Client: A methionine on one of the target's strands lies among several residues of my nanobody. The target is a helix-turn-helix domain-containing protein from Hyphomicrobiales, possibly just one domain of it.

Target: MLRGISKHQSYDIAETARILRVARGTVARWLKGGLPAIRDRKPYLIQGADLIAFHSERKAPAQKCRLAQCYCFRCHVPRSPALGMADLVIAGGPTGNLQALCEVCTTPMHKRVSLKHLDALRADLDVTIKQAPARITE

Starting nanobody: QVQLQESGGGLVQAGGSLRLSCKASGITISDFTPTWYRQAPGKERELVALINVRGKAKTVDSVKGRFTISRDNVQNTVYLEMNNLKPEDTAVYYCNANDLRSRLSYWGQGTQVTVSS

Computed backbone of the complex, before any changes:
């Protein structure tokens, strides 16, 4: 539940920031991160229903993701990988990006995981390890 | 232009076999996670099979042991081998390719499979 947001109203970026008591840059990051907006003219308008849905995903449901689950942004709940299959993309650090399709809606899901939990992940999932694409570090 | 073109569907007796093909152009299928879906009349589209980038394949329980997904990276083609077909397998079968990292997703137009009793 978002204080001051009605699912039946639309808000511009400034109104959204003011009502939710966040910086305008925070709202801009939400827009880049998948928050829908009406953009056919300025100011861009954000529907209250979309704000509520977007923040329901971010507020984490009452149930936490188990180690072998990822949060599905389309289903709005933690979900297991389709057919128990996931990729783990690593780049040499202590974490990797677990990537899978949602078992229900098949939307791609991602989760950052610690590599020390790899054995536990593989107890529940068929994990394929992939190296991250080479970075341009020059 | 990215295109996935399914073929190999048709009418077959119960107990029969078909092999569906999905030829990809405009993408390199080995960089993607191919899946097969099907949609029977009046039902939602459902996942049938998935093959990962290393070639490991799995199918849903309702077709386990009867269907096999595979791919040929040289031909840039994904297959669904369907054996011991049953009337309940009647559906339009769709090829789908997903890039899990970028979330790009492409769909074919579908091929009809009809299994008579």
């Amino acid at each position: 539940m978002l204080r001051g947001i009605s699912k039946h109203q639309s808000y511009d970026i400034a109104e959204t920031a003011r009502i939710l008591r966040v910086a305008r840059g925070t709202v801009a990051r939400w827009l880049k991160g998948g928050l829908p907006a009406i953009r056919d003219r300025k100011p861009y308008l954000i529907q209250g229903a979309d704000l509520i849905a977007f923040h329901s995903e971010r507020k984490a449901p009452a149930q936490k993701c188990r180690l072998a689950q990822c949060y599905c942004f389309r289903c709005h709940v933690p979900r297991s990988p389709a057919l128990g299959m996931a990729d783990l993309v690593i780049a040499g650090g202590p974490t990797g990006n677990l990537q899978a399709l949602c078992e229900v809606c098949t939307t791609p899901m991602h989760k950052r995981v610690s590599l020390k939990h790899l054995d536990a992940l593989r107890a529940d999932l068929d994990v394929t390890i992939k190296q991250a694409p080479a970075r341009i570090t020059e | 232009q990215v295109q996935l073109q399914e073929s190999g569907g048709g009418l077959v007796q119960a107990g029969g076999s078909l092999r569906l093909s999905c030829k990809a152009s405009g993408i390199t299928i080995s960089d993607f996670t191919p899946t097969w879906y099907r949609q029977a009349p009046g039902k939602e589209r459902e996942l049938v099979a998935l093959i990962n980038v290393r070639g490991k394949a799995k199918t849903v329980d309702s077709v386990k042991g009867r269907f096999t997904i595979s791919r040929d990276n040289v031909q840039n083609t994904v297959y669904l081998e369907m054996n011991n077909l049953k009337p309940e397998d009647t559906a339009v079968y769709y090829c789908n390719a997903n890039d899990l990292r970028s979330r790009l997703s492409y769909w074919g137009q579908g091929t009809q499979v009809t299994v008579s009793s």

Consultant: That is M85, numbering sequentially along each chain rather than by an antibody scheme. The binder's CDR2 covers it and target D126 and T128, while CDR3 lies over target Q99 to L101, P108 and H110. All structures and effects on binding here are computed, not measured.

Client: The first trial is S105Q, in CDR3, where serine has no steady contact. What happens?

Consultant: Predicted affinity increases. Glutamine hydrogen-bonds to the backbone of target T106 and rests against P108, probably spanning a gap too wide for serine. This becomes the running best, the base for further edits and comparisons.

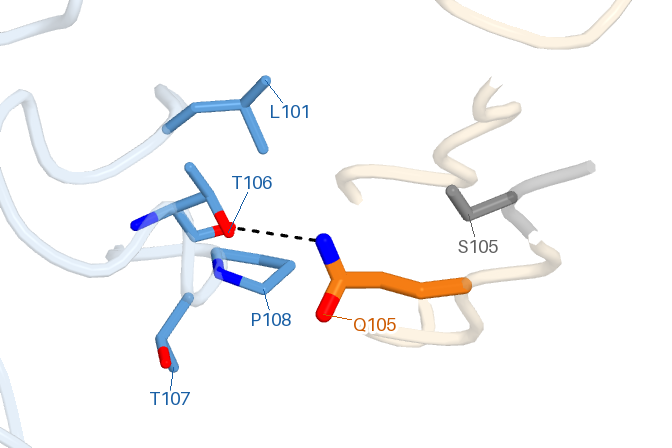
S105Q beside target T106 and P108, with the old side chain gray, the new one orange and target residues blue. Throughout, dashed lines are the polar contacts of just the one model drawn; the description keeps to bonds found in a majority of the models.

Client: What about R54N? This CDR2 arginine touches target T128 and hydrogen-bonds to the I129 backbone.

Consultant: Predicted binding is about the same. Asparagine keeps the T128 contact without the hydrogen bond, which suggests that bond adds little. Arginine stays.

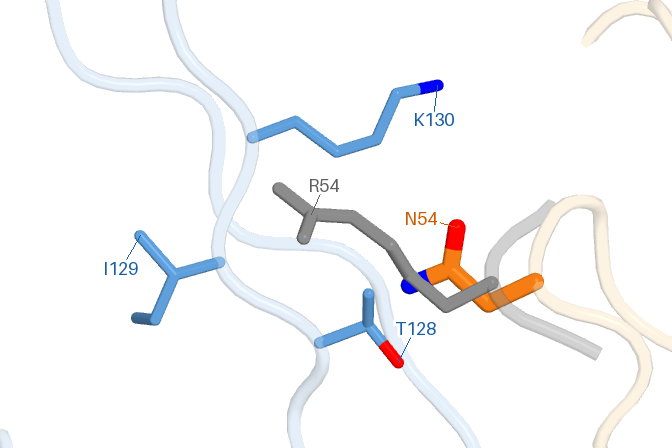
R54N with target T128, I129 and K130.

Client: And R54K, replacing the same arginine with another positive residue?

Consultant: The predicted effect is neutral. Lysine also meets only T128, so charge seems to matter little here. The edit is not kept.

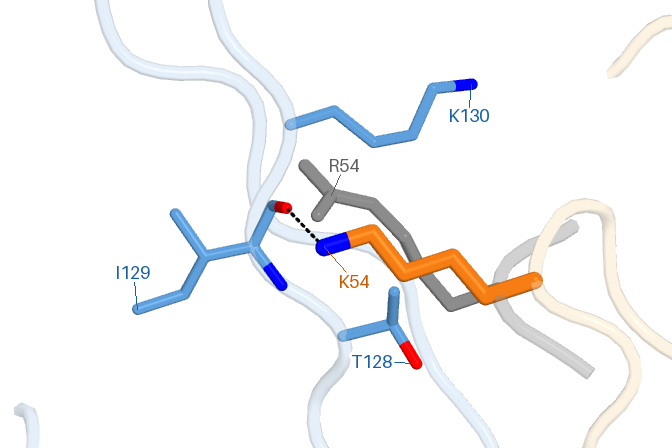
R54K near target T128, I129 and K130.

Client: In CDR3, N98 lies against target L101. How does N98T fare?

Consultant: It is predicted to improve binding and joins the running best. Threonine still touches L101, and binder L100 gains contact with target D87. Threonine's methyl group plausibly suits a leucine better than a polar amide does.

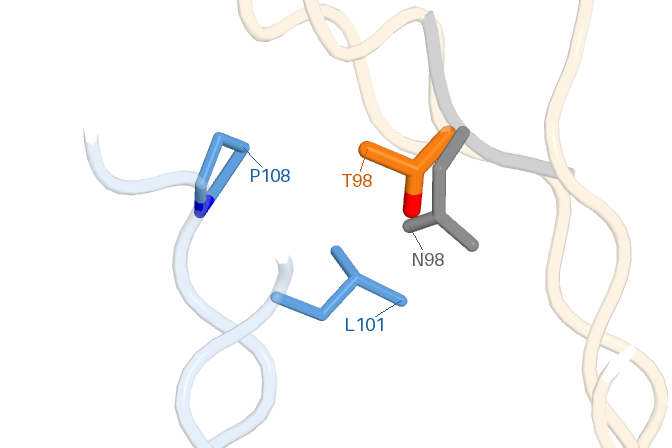
N98T with target L101 and P108.

Client: N52, in CDR2, touches target M85 and hydrogen-bonds to T128. What does N52Q do?

Consultant: Predicted affinity decreases, so asparagine stays. Glutamine keeps both contacts and adds a hydrogen bond to the target's A86 backbone, but binder V53, R54 and K56 each lose a contact. The extra length may nudge the loop out of place.

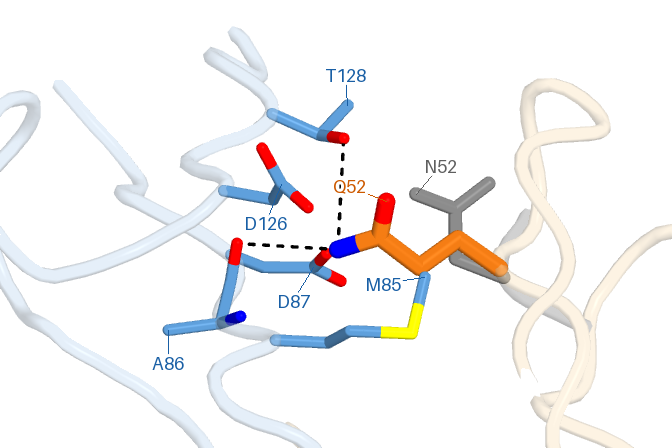
N52Q among target M85, A86, D87, D126 and T128.

Client: A57, also in CDR2, has no stable contact. What about A57S?

Consultant: Predicted binding hardly moves. Serine only grazes target M85, apparently offering its hydroxyl no useful partner, and is not adopted.

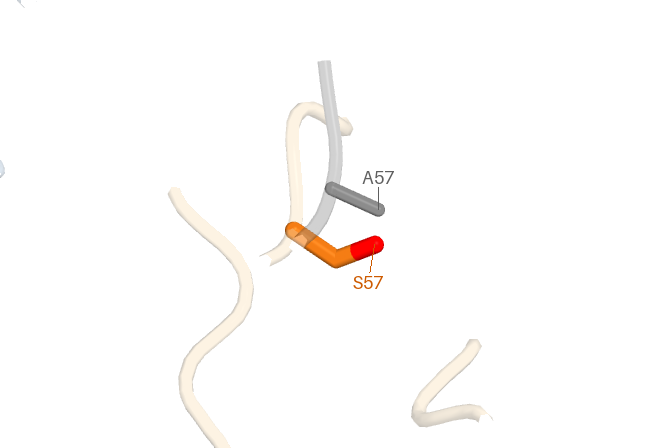
A57S, with no target residue close enough to be drawn.

Client: By now, CDR3's R103 touches target P108 and H110 and hydrogen-bonds to the histidine. And R103G?

Consultant: That is expected to hurt, and it is dropped. Glycine loses H110 and merely brushes P108. Removing the side chain probably uncovers this patch and may also loosen the loop.

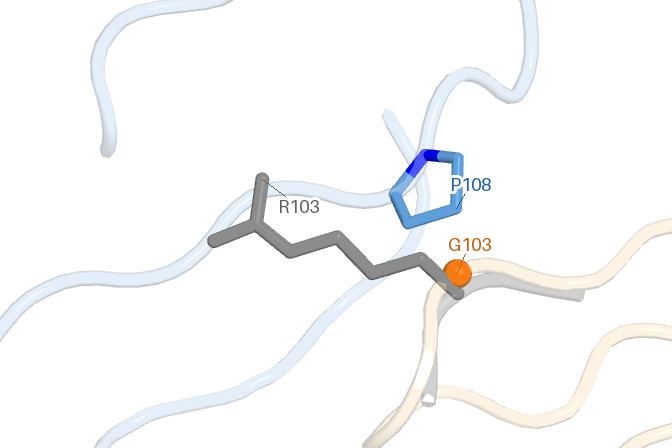
R103G by target P108, with the old binder overlaid on the new pose.

Client: K56, in CDR2, contacts target M85 and forms a salt bridge with D126. How about K56R?

Consultant: No real change is predicted. Arginine gives up M85 but preserves the salt bridge, so either positive side chain seems to serve. Lysine remains.

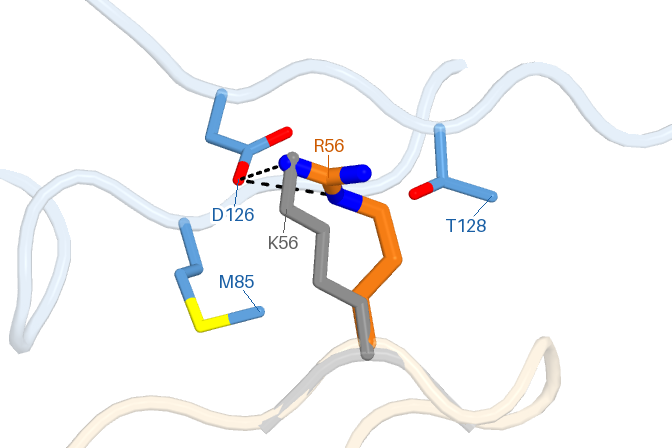
K56R with target M85, D126 and T128.

Client: L50, in CDR2, also leans on target M85. What comes of L50M?

Consultant: Predicted affinity stays level, and leucine is retained. Methionine reaches target L83 as well as M85, while binder R103 loses its hydrogen bond to H110. The gain and loss may offset each other.

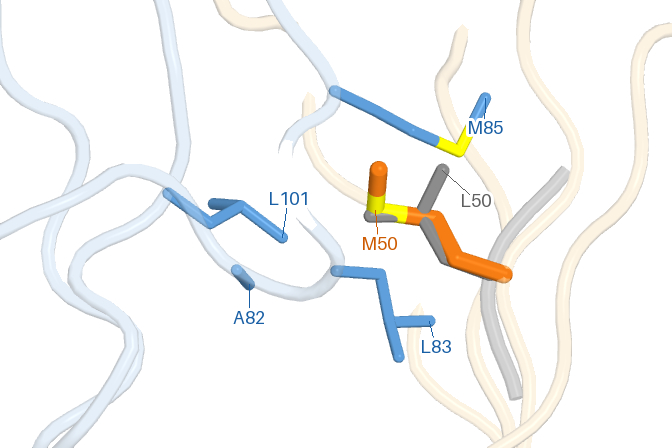
L50M among target A82, L83, M85 and L101.

Client: CDR3's L100 touches target D87, Q99, A100 and L101, and has a backbone hydrogen bond to H110. What about L100F?

Consultant: The predicted effect is negative, so leucine stays. Phenylalanine picks up P108 but loses D87 and the hydrogen bond, and binder R101 leaves target P133. The ring may be too bulky to let the backbone sit properly.

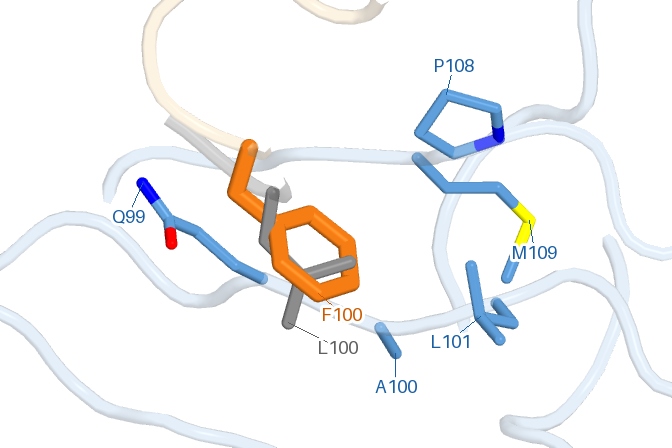
L100F with target Q99 to L101 and P108, the old binder overlaid on the new pose.

Client: Now L50S+N52Y+R54D. The original residues between them touch target M85 and T128, with hydrogen bonds to T128 and the I129 backbone.

Consultant: The combination is predicted to impair binding and is set aside. Serine only skims target L83, tyrosine lies along M85 to D87 and bonds to the M85 backbone, and aspartate takes over bonding to T128. Binder K56 loses M85, and R103 its H110 bond. Lost hydrophobic cover or crowding could be responsible, but no single edit can be blamed.

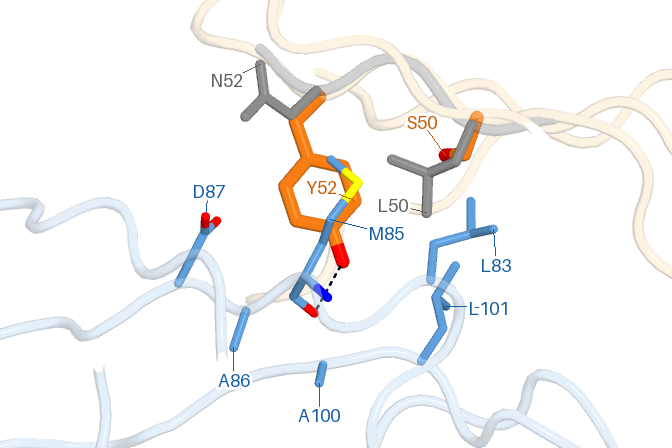
N52Y and L50S near target L83 and M85 to D87, with the old binder overlaid on the new pose.

Client: T35, in CDR1, makes only glancing contact with target L101. What does T35M do?

Consultant: It is expected to hurt, so threonine stays. Methionine settles against L101, and binder L50 gains target L83. Those added contacts don't explain the result.

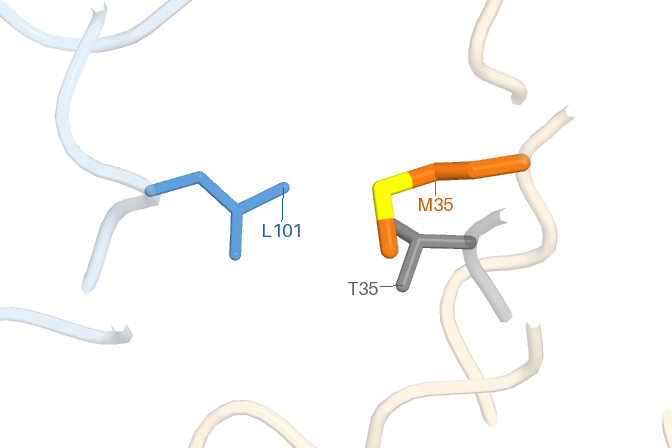
T35M beside target L101.

Client: What of R54K with T98 now in place? The arginine still touches target T128 and bonds to the I129 backbone.

Consultant: Predicted affinity is essentially unchanged. Lysine again keeps only T128, further suggesting the bond is dispensable. The running best stands.

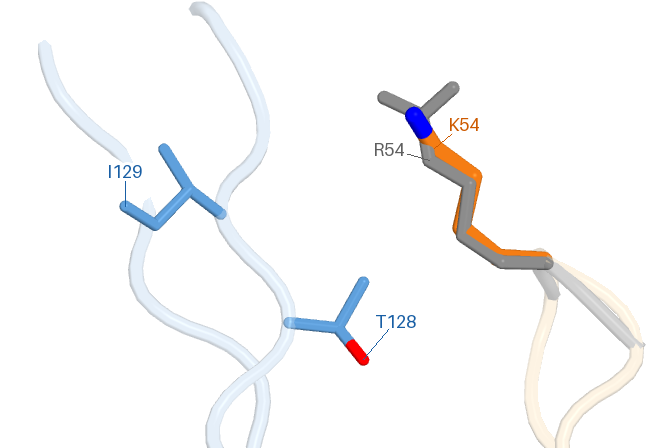
R54K by target T128 and I129, with the old binder overlaid on the new pose.

Client: T98 rests on target L101. How does T98K fare?

Consultant: Predicted affinity decreases, and threonine is kept. Lysine still touches L101, but the pose shifts: CDR2 gains contacts with target L83 and T128, while CDR3 loses D87, A100 and P133. A long, charged chain probably fits poorly in this hydrophobic spot.

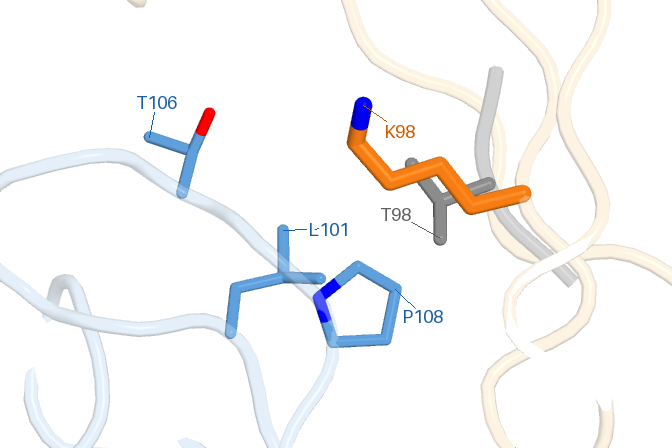
T98K with target L101, T106 and P108.

Client: T59, in CDR2, just brushes target L83. And T59L?

Consultant: The predicted effect is negligible. Leucine makes no firmer contact, so the position appears peripheral, and threonine remains.

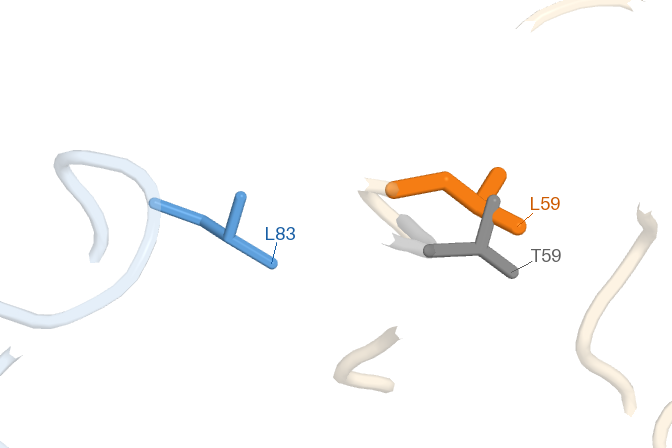
T59L near target L83.

Client: What about L100V, at the leucine that touches target D87 and Q99 to L101 and bonds to H110?

Consultant: It is predicted to impair binding severely and is discarded. Valine gains P108 but loses D87, L101 and the H110 bond. Binder T98 also leaves L101, and Q105 loses its bond to T106. With both a larger and a smaller replacement disfavored, leucine's shape seems to seat CDR3.

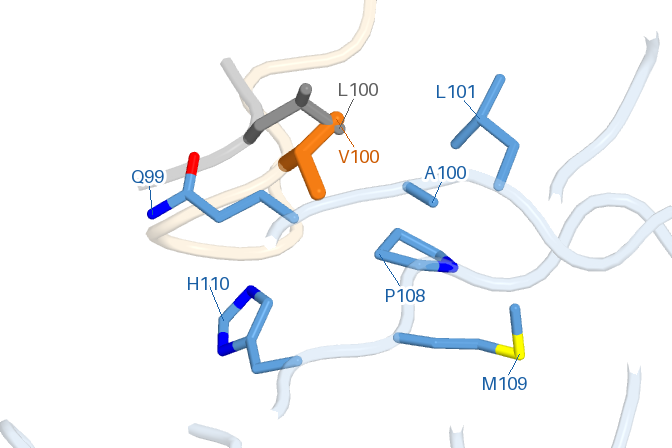
L100V with target Q99 to L101, P108 and H110, the old binder overlaid on the new pose.

Client: Consider P34M+V53T+R103Y. P34, in CDR1, has no steady contact, V53 touches target K130, and R103 meets P108 and hydrogen-bonds to H110.

Consultant: The predicted effect is positive, and all three enter the running best. M34 has no steady contact either, T53 only grazes K130, and Y103 keeps arginine's contacts, hydrogen bond included. Contacts elsewhere with target D87, I129 and P133 are lost. An aromatic ring may suit proline and histidine, but the contacts don't explain the gain, and no edit can be credited alone.

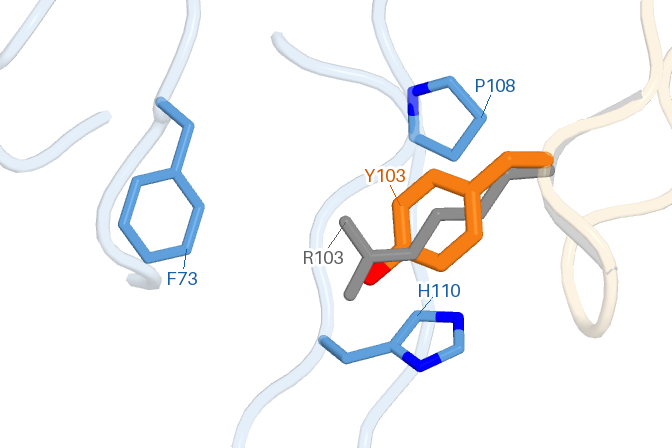
R103Y with target F73, P108 and H110.

Client: And N52F, replacing the asparagine that touches target M85 and bonds to T128?

Consultant: Predicted affinity decreases sharply, so asparagine stays. Phenylalanine spreads over M85 to D87 but cannot make the T128 bond, and binder R54 loses T128 too, although L50 gains target L83 and T98 gains P108. Every replacement tried here is larger, so size probably matters alongside hydrogen bonding.

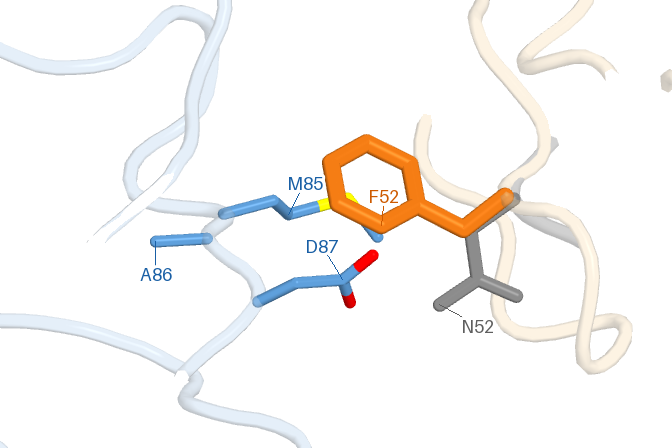
N52F along target M85, A86 and D87.

Client: Which design is best overall?

Consultant: The one carrying P34M+V53T+N98T+R103Y+S105Q. Its predicted binding is far better than the starting design's, and its interface is modelled with confidence.

Final nanobody: QVQLQESGGGLVQAGGSLRLSCKASGITISDFTMTWYRQAPGKERELVALINTRGKAKTVDSVKGRFTISRDNVQNTVYLEMNNLKPEDTAVYYCNATDLRSYLQYWGQGTQVTVSS

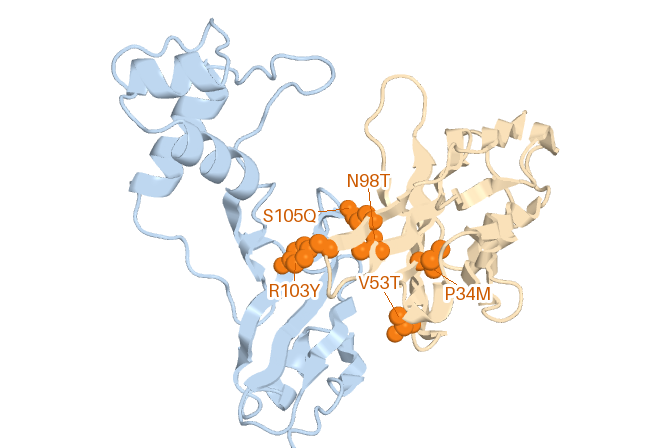
The whole final complex, with the target pale blue, the binder pale orange and side chains that differ from the start as orange spheres.

Client: So what does this target want from a binder?

Consultant: The predictions favor hydrophobic cover for target L83 and M85, supplied by binder L47 and by leucine or methionine at 50. They favor a compact asparagine at 52 bonding to target T128, and the best design keeps positive side chains at 56 and 58 against D126.

In CDR3, they favor threonine at 98 against target L101, and leucine at 100 over Q99 to L101, its backbone bonded to H110. Position 103 suits a large side chain that covers P108 and bonds to H110. Glutamine at 105 reaches the backbone of T106, a residue that framework Y37 also touches. Binder positions 54, 57 and 59 tolerate the single edits tried.

They argue against larger residues at 52, methionine at 35, lysine at 98, valine or phenylalanine at 100, and glycine at 103. Extra contacts alone do not reliably raise predicted affinity, especially when neighboring ones are lost.